# Editing a nanobody against a Bacillota acyltransferase

The target was an acyltransferase from Bacillota, possibly just one domain of the enzyme. The site addressed by the nanobody binder spanned strands, loops and a helical stretch, and it mixed charged and polar side chains with glycines and isoleucines.

Target sequence: MVFSRIRKYLALKRITNQGTNIIIKPPFHIDYDENIKIGNHVYINRGSRLNGHGGIKIGSNVVFGPEVFVWSADHHYDSDTYIPYDEKVIKKIIEIEDNVWIGAHAKILPGIKIEEGAIVAMGSVITKNVPKGAIVGGNPARILKYRDLEKYERLKNEGKYYLKHKYLGNLK

Starting nanobody: EVKLVESGGGLVQPGGSLRLSCAASGSISRLSWMGWYRQTPGKQRDLVADISKYGVAFYGDSVKGRFTISRDNTKNTVYLQMNSLKPEDTAVYYCYGETKSLEKYWGQGTQVTVSS

Modelled complex:
């Protein structure tokens, strides 16, 4: 439908105009784009679904694999008045910090913070915050290991960001 | 067009509190975000906090946990409650508003000074 395509285009432009080198591959689904803040050098692969009702903050040098689900709101299931839930919306900000890689088919639940340098393995369901440099996987996800944090900090201090490197190479 | 007017600045001792207000007028239904930036002499404006029309708030790292932003859509006013103030919070605080087309509007600024 033409109006649906226009709305999708406007949401895309709102997101990509927030910074340098922001790429979101179609198809995508973005709700409440006004609540989504995003940094520079971000690649979001095809099939992603972003629900910003509770807020989504994405840093810089962030990669999403295909079909990632980021959902920042929930129903009020613990209602005193109705089953299965009532009219209240439970809004919980999701924060994805710099240098995070979120693998294909991962699901990020409301209120999650994924700290800098973390890796979320393909197909993971993230139900708890992910610490700096942790590599997590599974459903529910657990910490599998950590990056070599000394090497991570060195590369960060030297400005060795892959998405920026690729972007600058394409300008040549 | 949107007009933004700040109030509530002033002098306060370290550890004290202040509450800033910013009233919006004009084409205010177009504002998707309202918030606060601050600027010290010789430096760029830094985000303090902003809040969407849906009540979603983001905070700068240096103020997280100490400042609280809120928005009253019926009065078209945004508030910044500043607690546990430090000398480094001394700055001119600017209200801003942003439309969904990313057009920005700024207030005149209000001075906040934290000094013993």
């Amino acid at each position: 439908m033409v109006f649906s395509r226009i709305r999708k285009y406007l949401a895309l432009k709102r997101i990509t105009n927030q910074g340098t080198n922001i790429i979101i591959k179609p198809p995508f689904h973005i709700d409440y784009d006004e609540n989504i803040k995003i940094g520079n050098h971000v690649y979001i692969n095809r099939g992603s679904r972003l629900n910003g009702h509770g807020g989504i903050k994405i840093g810089s040098n962030v990669v999403f694999g295909p079909e990632v689900f980021v959902w920042s709101a929930d129903h009020h299931y613990d209602s005193d008045t109705y089953i299965p839930y009532d009219e209240k919306v439970i809004k919980k900000i999701i924060e994805i910090e710099d240098n995070v890689w979120i693998g294909a088919h991962a699901k990020i639940l409301p209120g999650i913070k994924i700290e800098e340098g973390a890796i979320v393995a393909m197909g993971s369901v993230i139900t708890k915050n992910v610490p700096k440099g942790a590599i997590v996987g599974g459903n529910p996800a657990r910490i599998l290991k950590y990056r070599d944090l000394e090497k991570y900090e060195r590369l960060k201090n030297e400005g060795k960001y892959y998405l920026k490197h690729k972007y600058l190479g394409n300008l040549k | 067009e949107v007009k933004l007017v700040e109030s509530g600045g002033g002098l306060v001792q370290p550890g004290g509190s202040l509450r800033l207000s910013c009233a919006a007028s004009g084409s205010i239904s177009r504002l998707s975000w309202m918030g606060w930036y601050r600027q010290t002499p010789g430096k760029q404006r830094d985000l303090v906090a902003d809040i969407s029309k849906y009540g979603v708030a983001f905070y700068g790292d240096s103020v997280k946990g100490r400042f609280t932003i809120s928005r009253d859509n019926t009065k078209n006013t945004v508030y910044l409650q500043m607690n546990s103030l430090k000398p480094e919070d001394t700055a001119v605080y600017y209200c801003y508003g942003e439309t969904k087309s990313l057009e920005k509007y700024w207030g005149q600024g209000t001075q906040v000074t934290v000094s013993s």

Every complex described here was a computed model, and every outcome a prediction drawn from those models, with nothing measured. Each variant made one edit to the incumbent, the best design up to that point.

## The CDR3 edge and the CDR2 face

The first variant carried S101->L in the binder's CDR3, where the serine had no consistent contact with the target. The edit was predicted to be neutral, and the starting design remained the incumbent. The leucine reached target L10, while binder V56 and F58 lost their respective contacts with target I93 and G55. The gain and the losses may have offset each other.

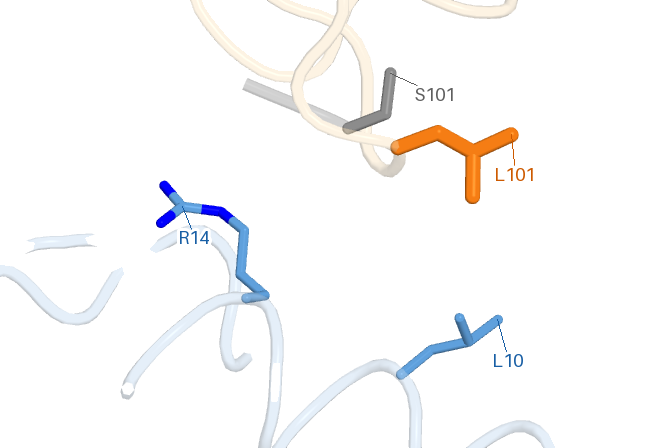
S101->L near target L10 and R14, with the old side chain in gray, the new one in orange and target residues in blue. Only one of the repeated predictions is pictured each time, with dashes for its possible hydrogen bonds; the text counts only contacts that most of the models share.

In CDR2, F58->Y added a hydroxyl to a ring that lay against target K37, G55, K57 and I93. Predicted affinity fell sharply, and the variant could not be placed reliably on the target. A buried hydroxyl needs both room and a hydrogen-bond partner, and this spot may have lacked one or both.

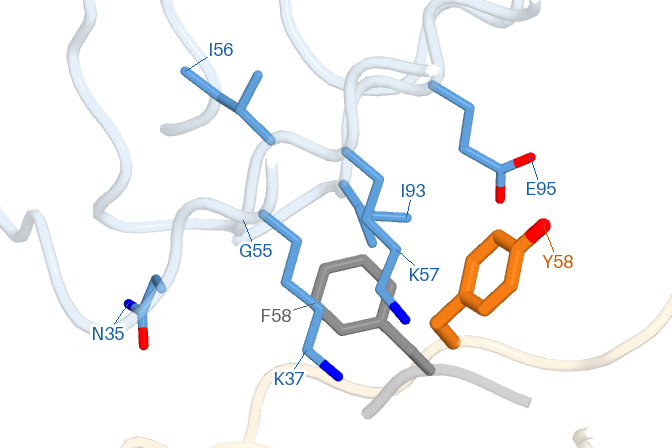
F58->Y among target residues including K37, G55, K57 and I93.

Next door, A57->L enlarged a binder alanine that only grazed target I93. This variant ranked far worse and had no dependable binding pose. So slight a contact did not explain the result, though the extra bulk might have disturbed the shape of CDR2.

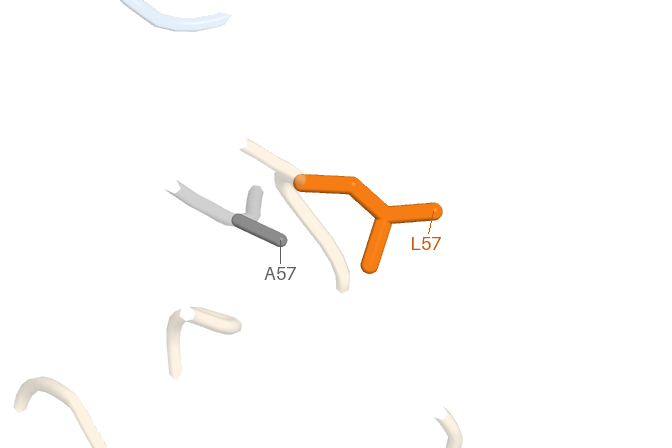
A57->L, with no target residue near enough to be drawn.

## Around target K37

D50->E lengthened by one methylene a CDR2 aspartate that formed a salt bridge with target K37. The variant was predicted to bind better and became the incumbent. The glutamate kept the bridge, and binder E98 now paired with target K37 too. Binder K100 also settled against target R14, despite their like charges. The longer side chain plausibly allowed a geometry in which acids from CDR2 and CDR3 could share the target lysine.

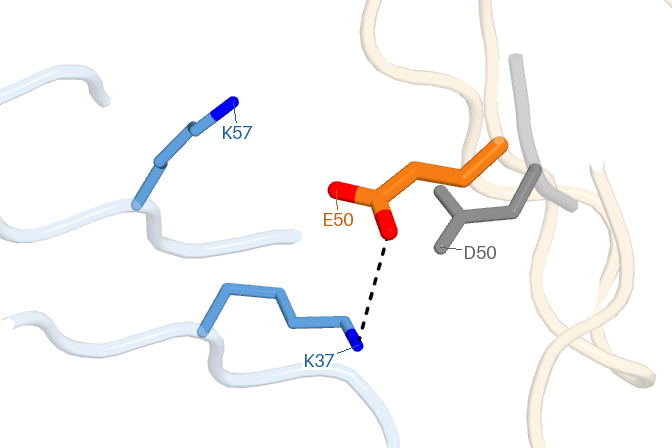
D50->E beside target K37 and K57.

E98->R reversed the charge of that CDR3 glutamate, the new partner of target K37. The edit was predicted to be deleterious and was dropped. The arginine found no lasting partner, and elsewhere binder S32 lost a hydrogen bond to target E34 and binder F58 came away from target G55. Giving up the salt bridge was the likeliest cost.

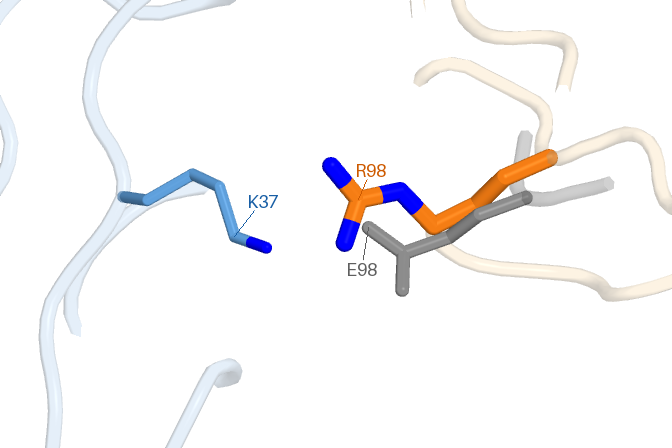
E98->R shown with target K37.

Back in CDR2, E50->H put a histidine in place of the glutamate bridged to target K37. Predicted affinity fell steeply, and the model settled on no convincing pose. Histidine is mostly uncharged at neutral pH and has a rigid ring, so it probably could not stand in for a flexible carboxylate facing a lysine.

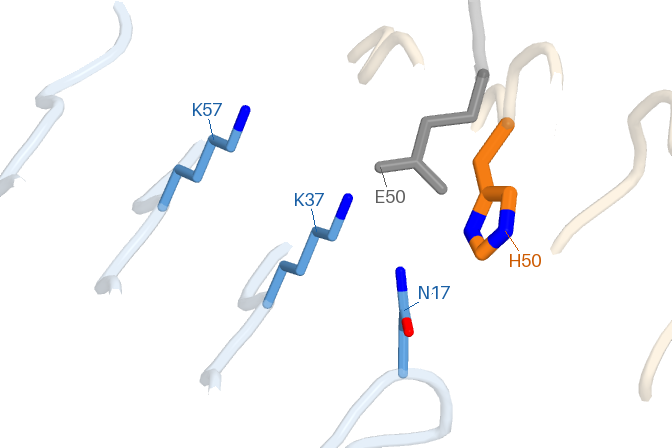
E50->H with target N17, K37 and K57.

## Between target E34 and K37

S52->D introduced an acid at a CDR2 serine that was hydrogen-bonded to target N35. The variant was predicted to bind far worse, and its placement was uncertain. Aspartate cannot donate a hydrogen bond as a hydroxyl can, and it would have brought negative charge near target E34. Either could have contributed.

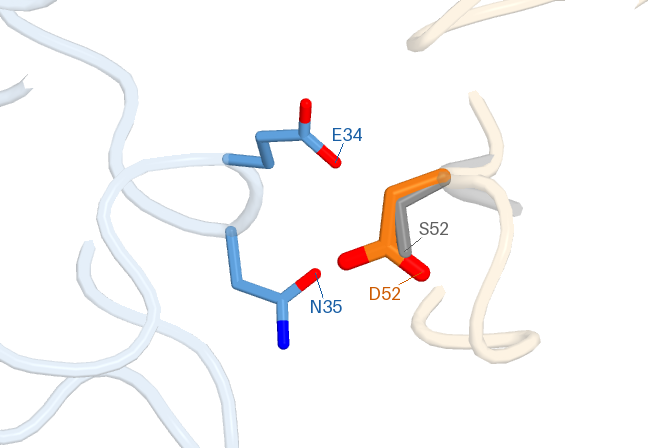
S52->D overlaid on the earlier design's pose, next to target E34 and N35.

Y54->L exchanged an aromatic CDR2 side chain for a smaller aliphatic one. The tyrosine had rested on target E34 and N35, with its backbone hydrogen-bonded to target K91. Predicted affinity rose, and L54 joined E50 in the incumbent.

The leucine still lay against target E34 and N35, but the backbone bond was gone. Target E34 also lost its hydrogen bond from binder S32, its salt bridge with binder K53 and its contact with binder K100. These losses did not account for an improvement, although a compact nonpolar side chain may simply have fitted this target loop more comfortably.

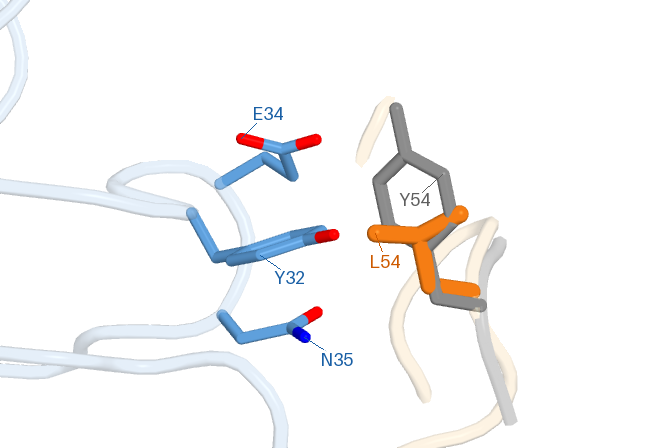
Y54->L against target Y32, E34 and N35.

E98->R was then made on this new incumbent, in which the CDR3 glutamate still formed its salt bridge with target K37. The variant ranked far worse. This time the arginine sat near the target lysine, and binder F58 again lost touch with target G55. Turning an attraction into a repulsion could explain why the penalty was heavier than before.

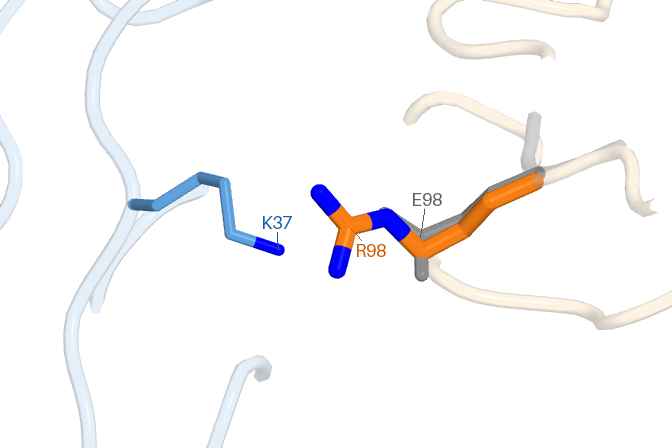
E98->R in the L54 background, with target K37.

In CDR1, W33->F trimmed a tryptophan that donated a hydrogen bond to the backbone of target E34 and leaned on target N35 and K37. The variant was predicted to bind worse. The phenylalanine touched target E34 and K37 but could not make the hydrogen bond.

The neighbouring loop shifted as well. Binder L54 gained a backbone bond to target K91 but left target N35, and binder V56 and F58 both drew away from target G55. The indole's NH and its breadth probably helped to seat CDR1 and CDR2 together.

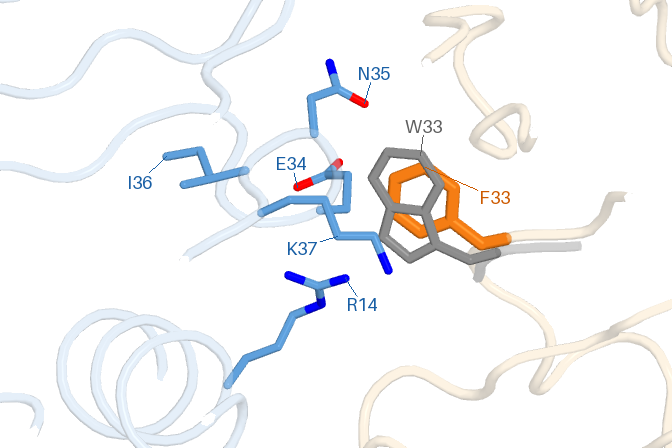
W33->F among target R14, E34, N35, I36 and K37.

V56->K placed a long, charged side chain where a CDR2 valine nestled against target N35, G54 and G55. The edit was predicted to be strongly deleterious, and no trustworthy pose emerged. Glycines let a small side chain approach the backbone closely, and such a snug spot likely offered lysine neither space nor a countercharge.

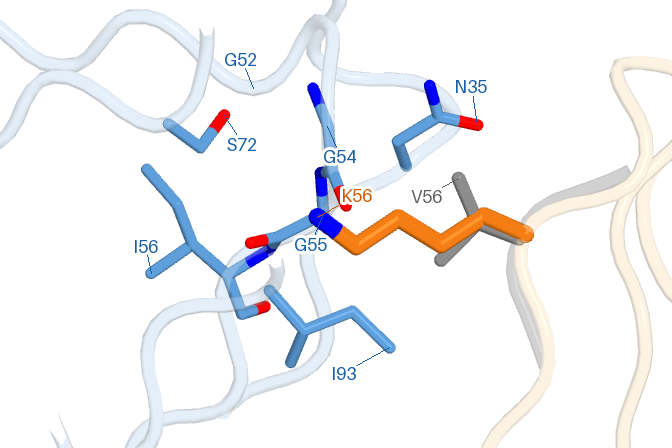
V56->K overlaid on the earlier design's pose, with target residues including N35, G54, G55 and I93.

W33->D swapped the CDR1 tryptophan, which touched target N35, K37 and the backbone of E34, for a short acid. Predicted affinity fell a long way, leaving no well-defined complex. Aspartate lacks both the indole's surface and its hydrogen-bond donor, and any attraction to target K37 was apparently too little to compensate.

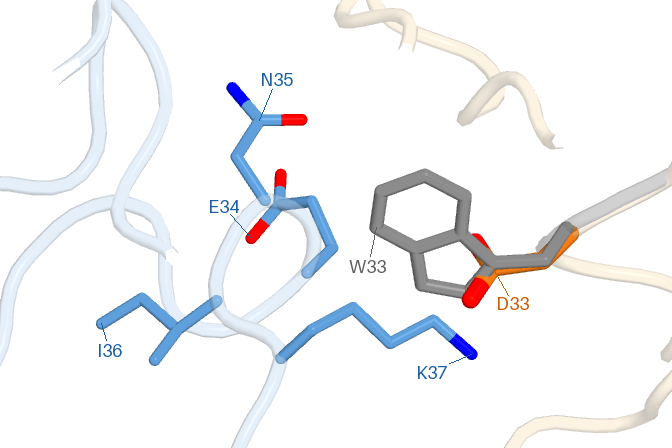
W33->D overlaid on the earlier design's pose, beside target E34, N35, I36 and K37.

## The helix and loop at the margins

In CDR3, L102->E put an acid in place of a leucine that lay against N17 and Q18 of the target's helix. The variant ranked worse. The glutamate kept the contact with target N17 but not Q18, and it formed no salt bridge with nearby target R14. It may have paid the price of bringing a charge to the interface without a partner.

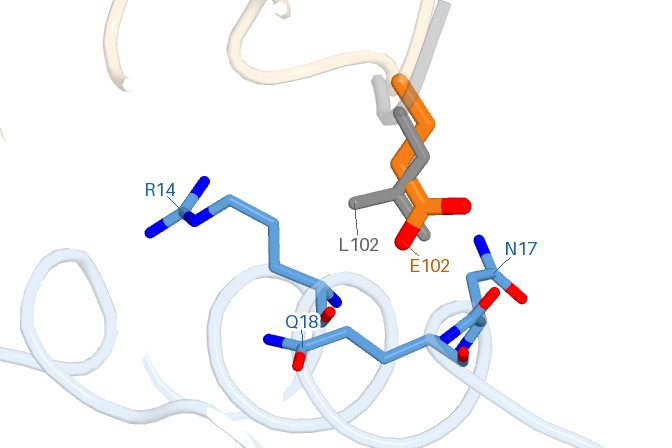
L102->E near target R14, N17 and Q18.

L54->E made the same exchange in CDR2, where the leucine touched target E34 and N35. Predicted affinity fell. The new carboxylate ended up near that of target E34, the leucine's packing disappeared, and binder V56 slipped off target G55. Repulsion between the acids was the most natural explanation.

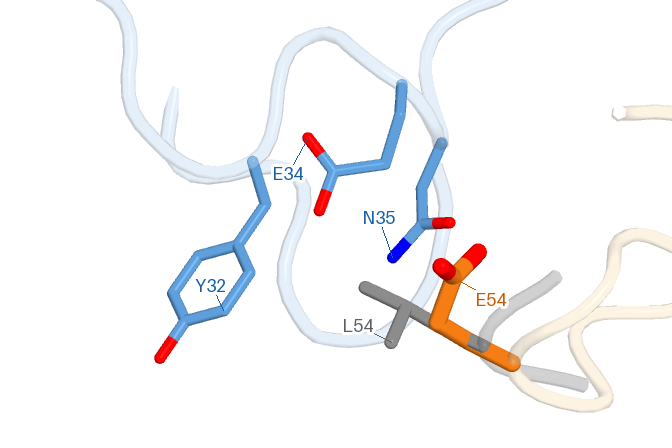
L54->E with target Y32, E34 and N35.

L102->S put a small polar residue in place of the CDR3 leucine that contacted target N17 and Q18. The edit was predicted to be beneficial, and the variant became the incumbent. The serine touched only target N17, just as the glutamate had, so the contacts alone did not explain their opposite outcomes. A small, uncharged side chain may have suited the helix's polar amides better than either a greasy or a charged one.

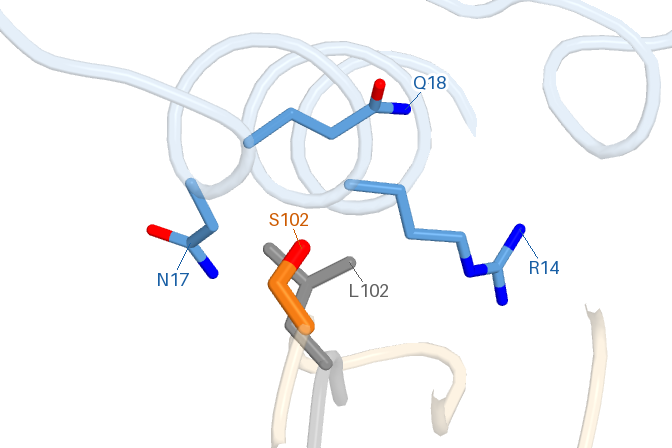
L102->S beside target R14, N17 and Q18.

## The interface as a whole

The best design combined D50->E, Y54->L and L102->S. It ranked far better than the starting nanobody, and its interface was predicted with moderate confidence.

Final nanobody: EVKLVESGGGLVQPGGSLRLSCAASGSISRLSWMGWYRQTPGKQRDLVAEISKLGVAFYGDSVKGRFTISRDNTKNTVYLQMNSLKPEDTAVYYCYGETKSSEKYWGQGTQVTVSS

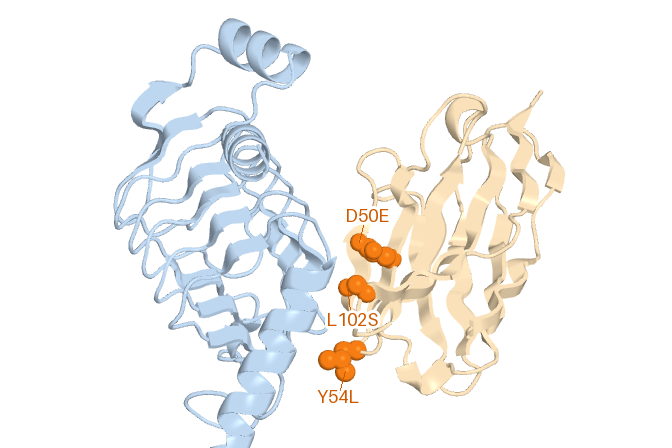
The final complex, with the target in pale blue, the binder in pale orange and the side chains from D50->E, Y54->L and L102->S as orange spheres.

The predictions favored a binder organized around target K37. In the final model, binder E50 and E98 formed salt bridges with it, binder Y96 hydrogen-bonded to it, and the rings of binder W33 and F58 lay alongside. Glutamate was the preferred residue tried at position 50, where it also reached target K57. Farther out, framework D61 and K64 paired with target K113 and E95 respectively, though no edit tested them.

Around target E34, N35 and the neighbouring glycines, the favored binder residues were uncharged and close-fitting: tryptophan at 33 for its surface and NH, serine at 52 for its hydrogen bond, leucine at 54, a compact valine at 56 and phenylalanine at 58. Alanine was preferred at 57 and a small polar serine at 102, while 101 accepted serine or leucine.

The predictions argued against removing or reversing the acids facing target K37, shrinking binder W33, and adding bulk at 57 or a hydroxyl at 58. They also disfavored an acid at binder position 33, 52, 54 or 102, and a lysine at 56.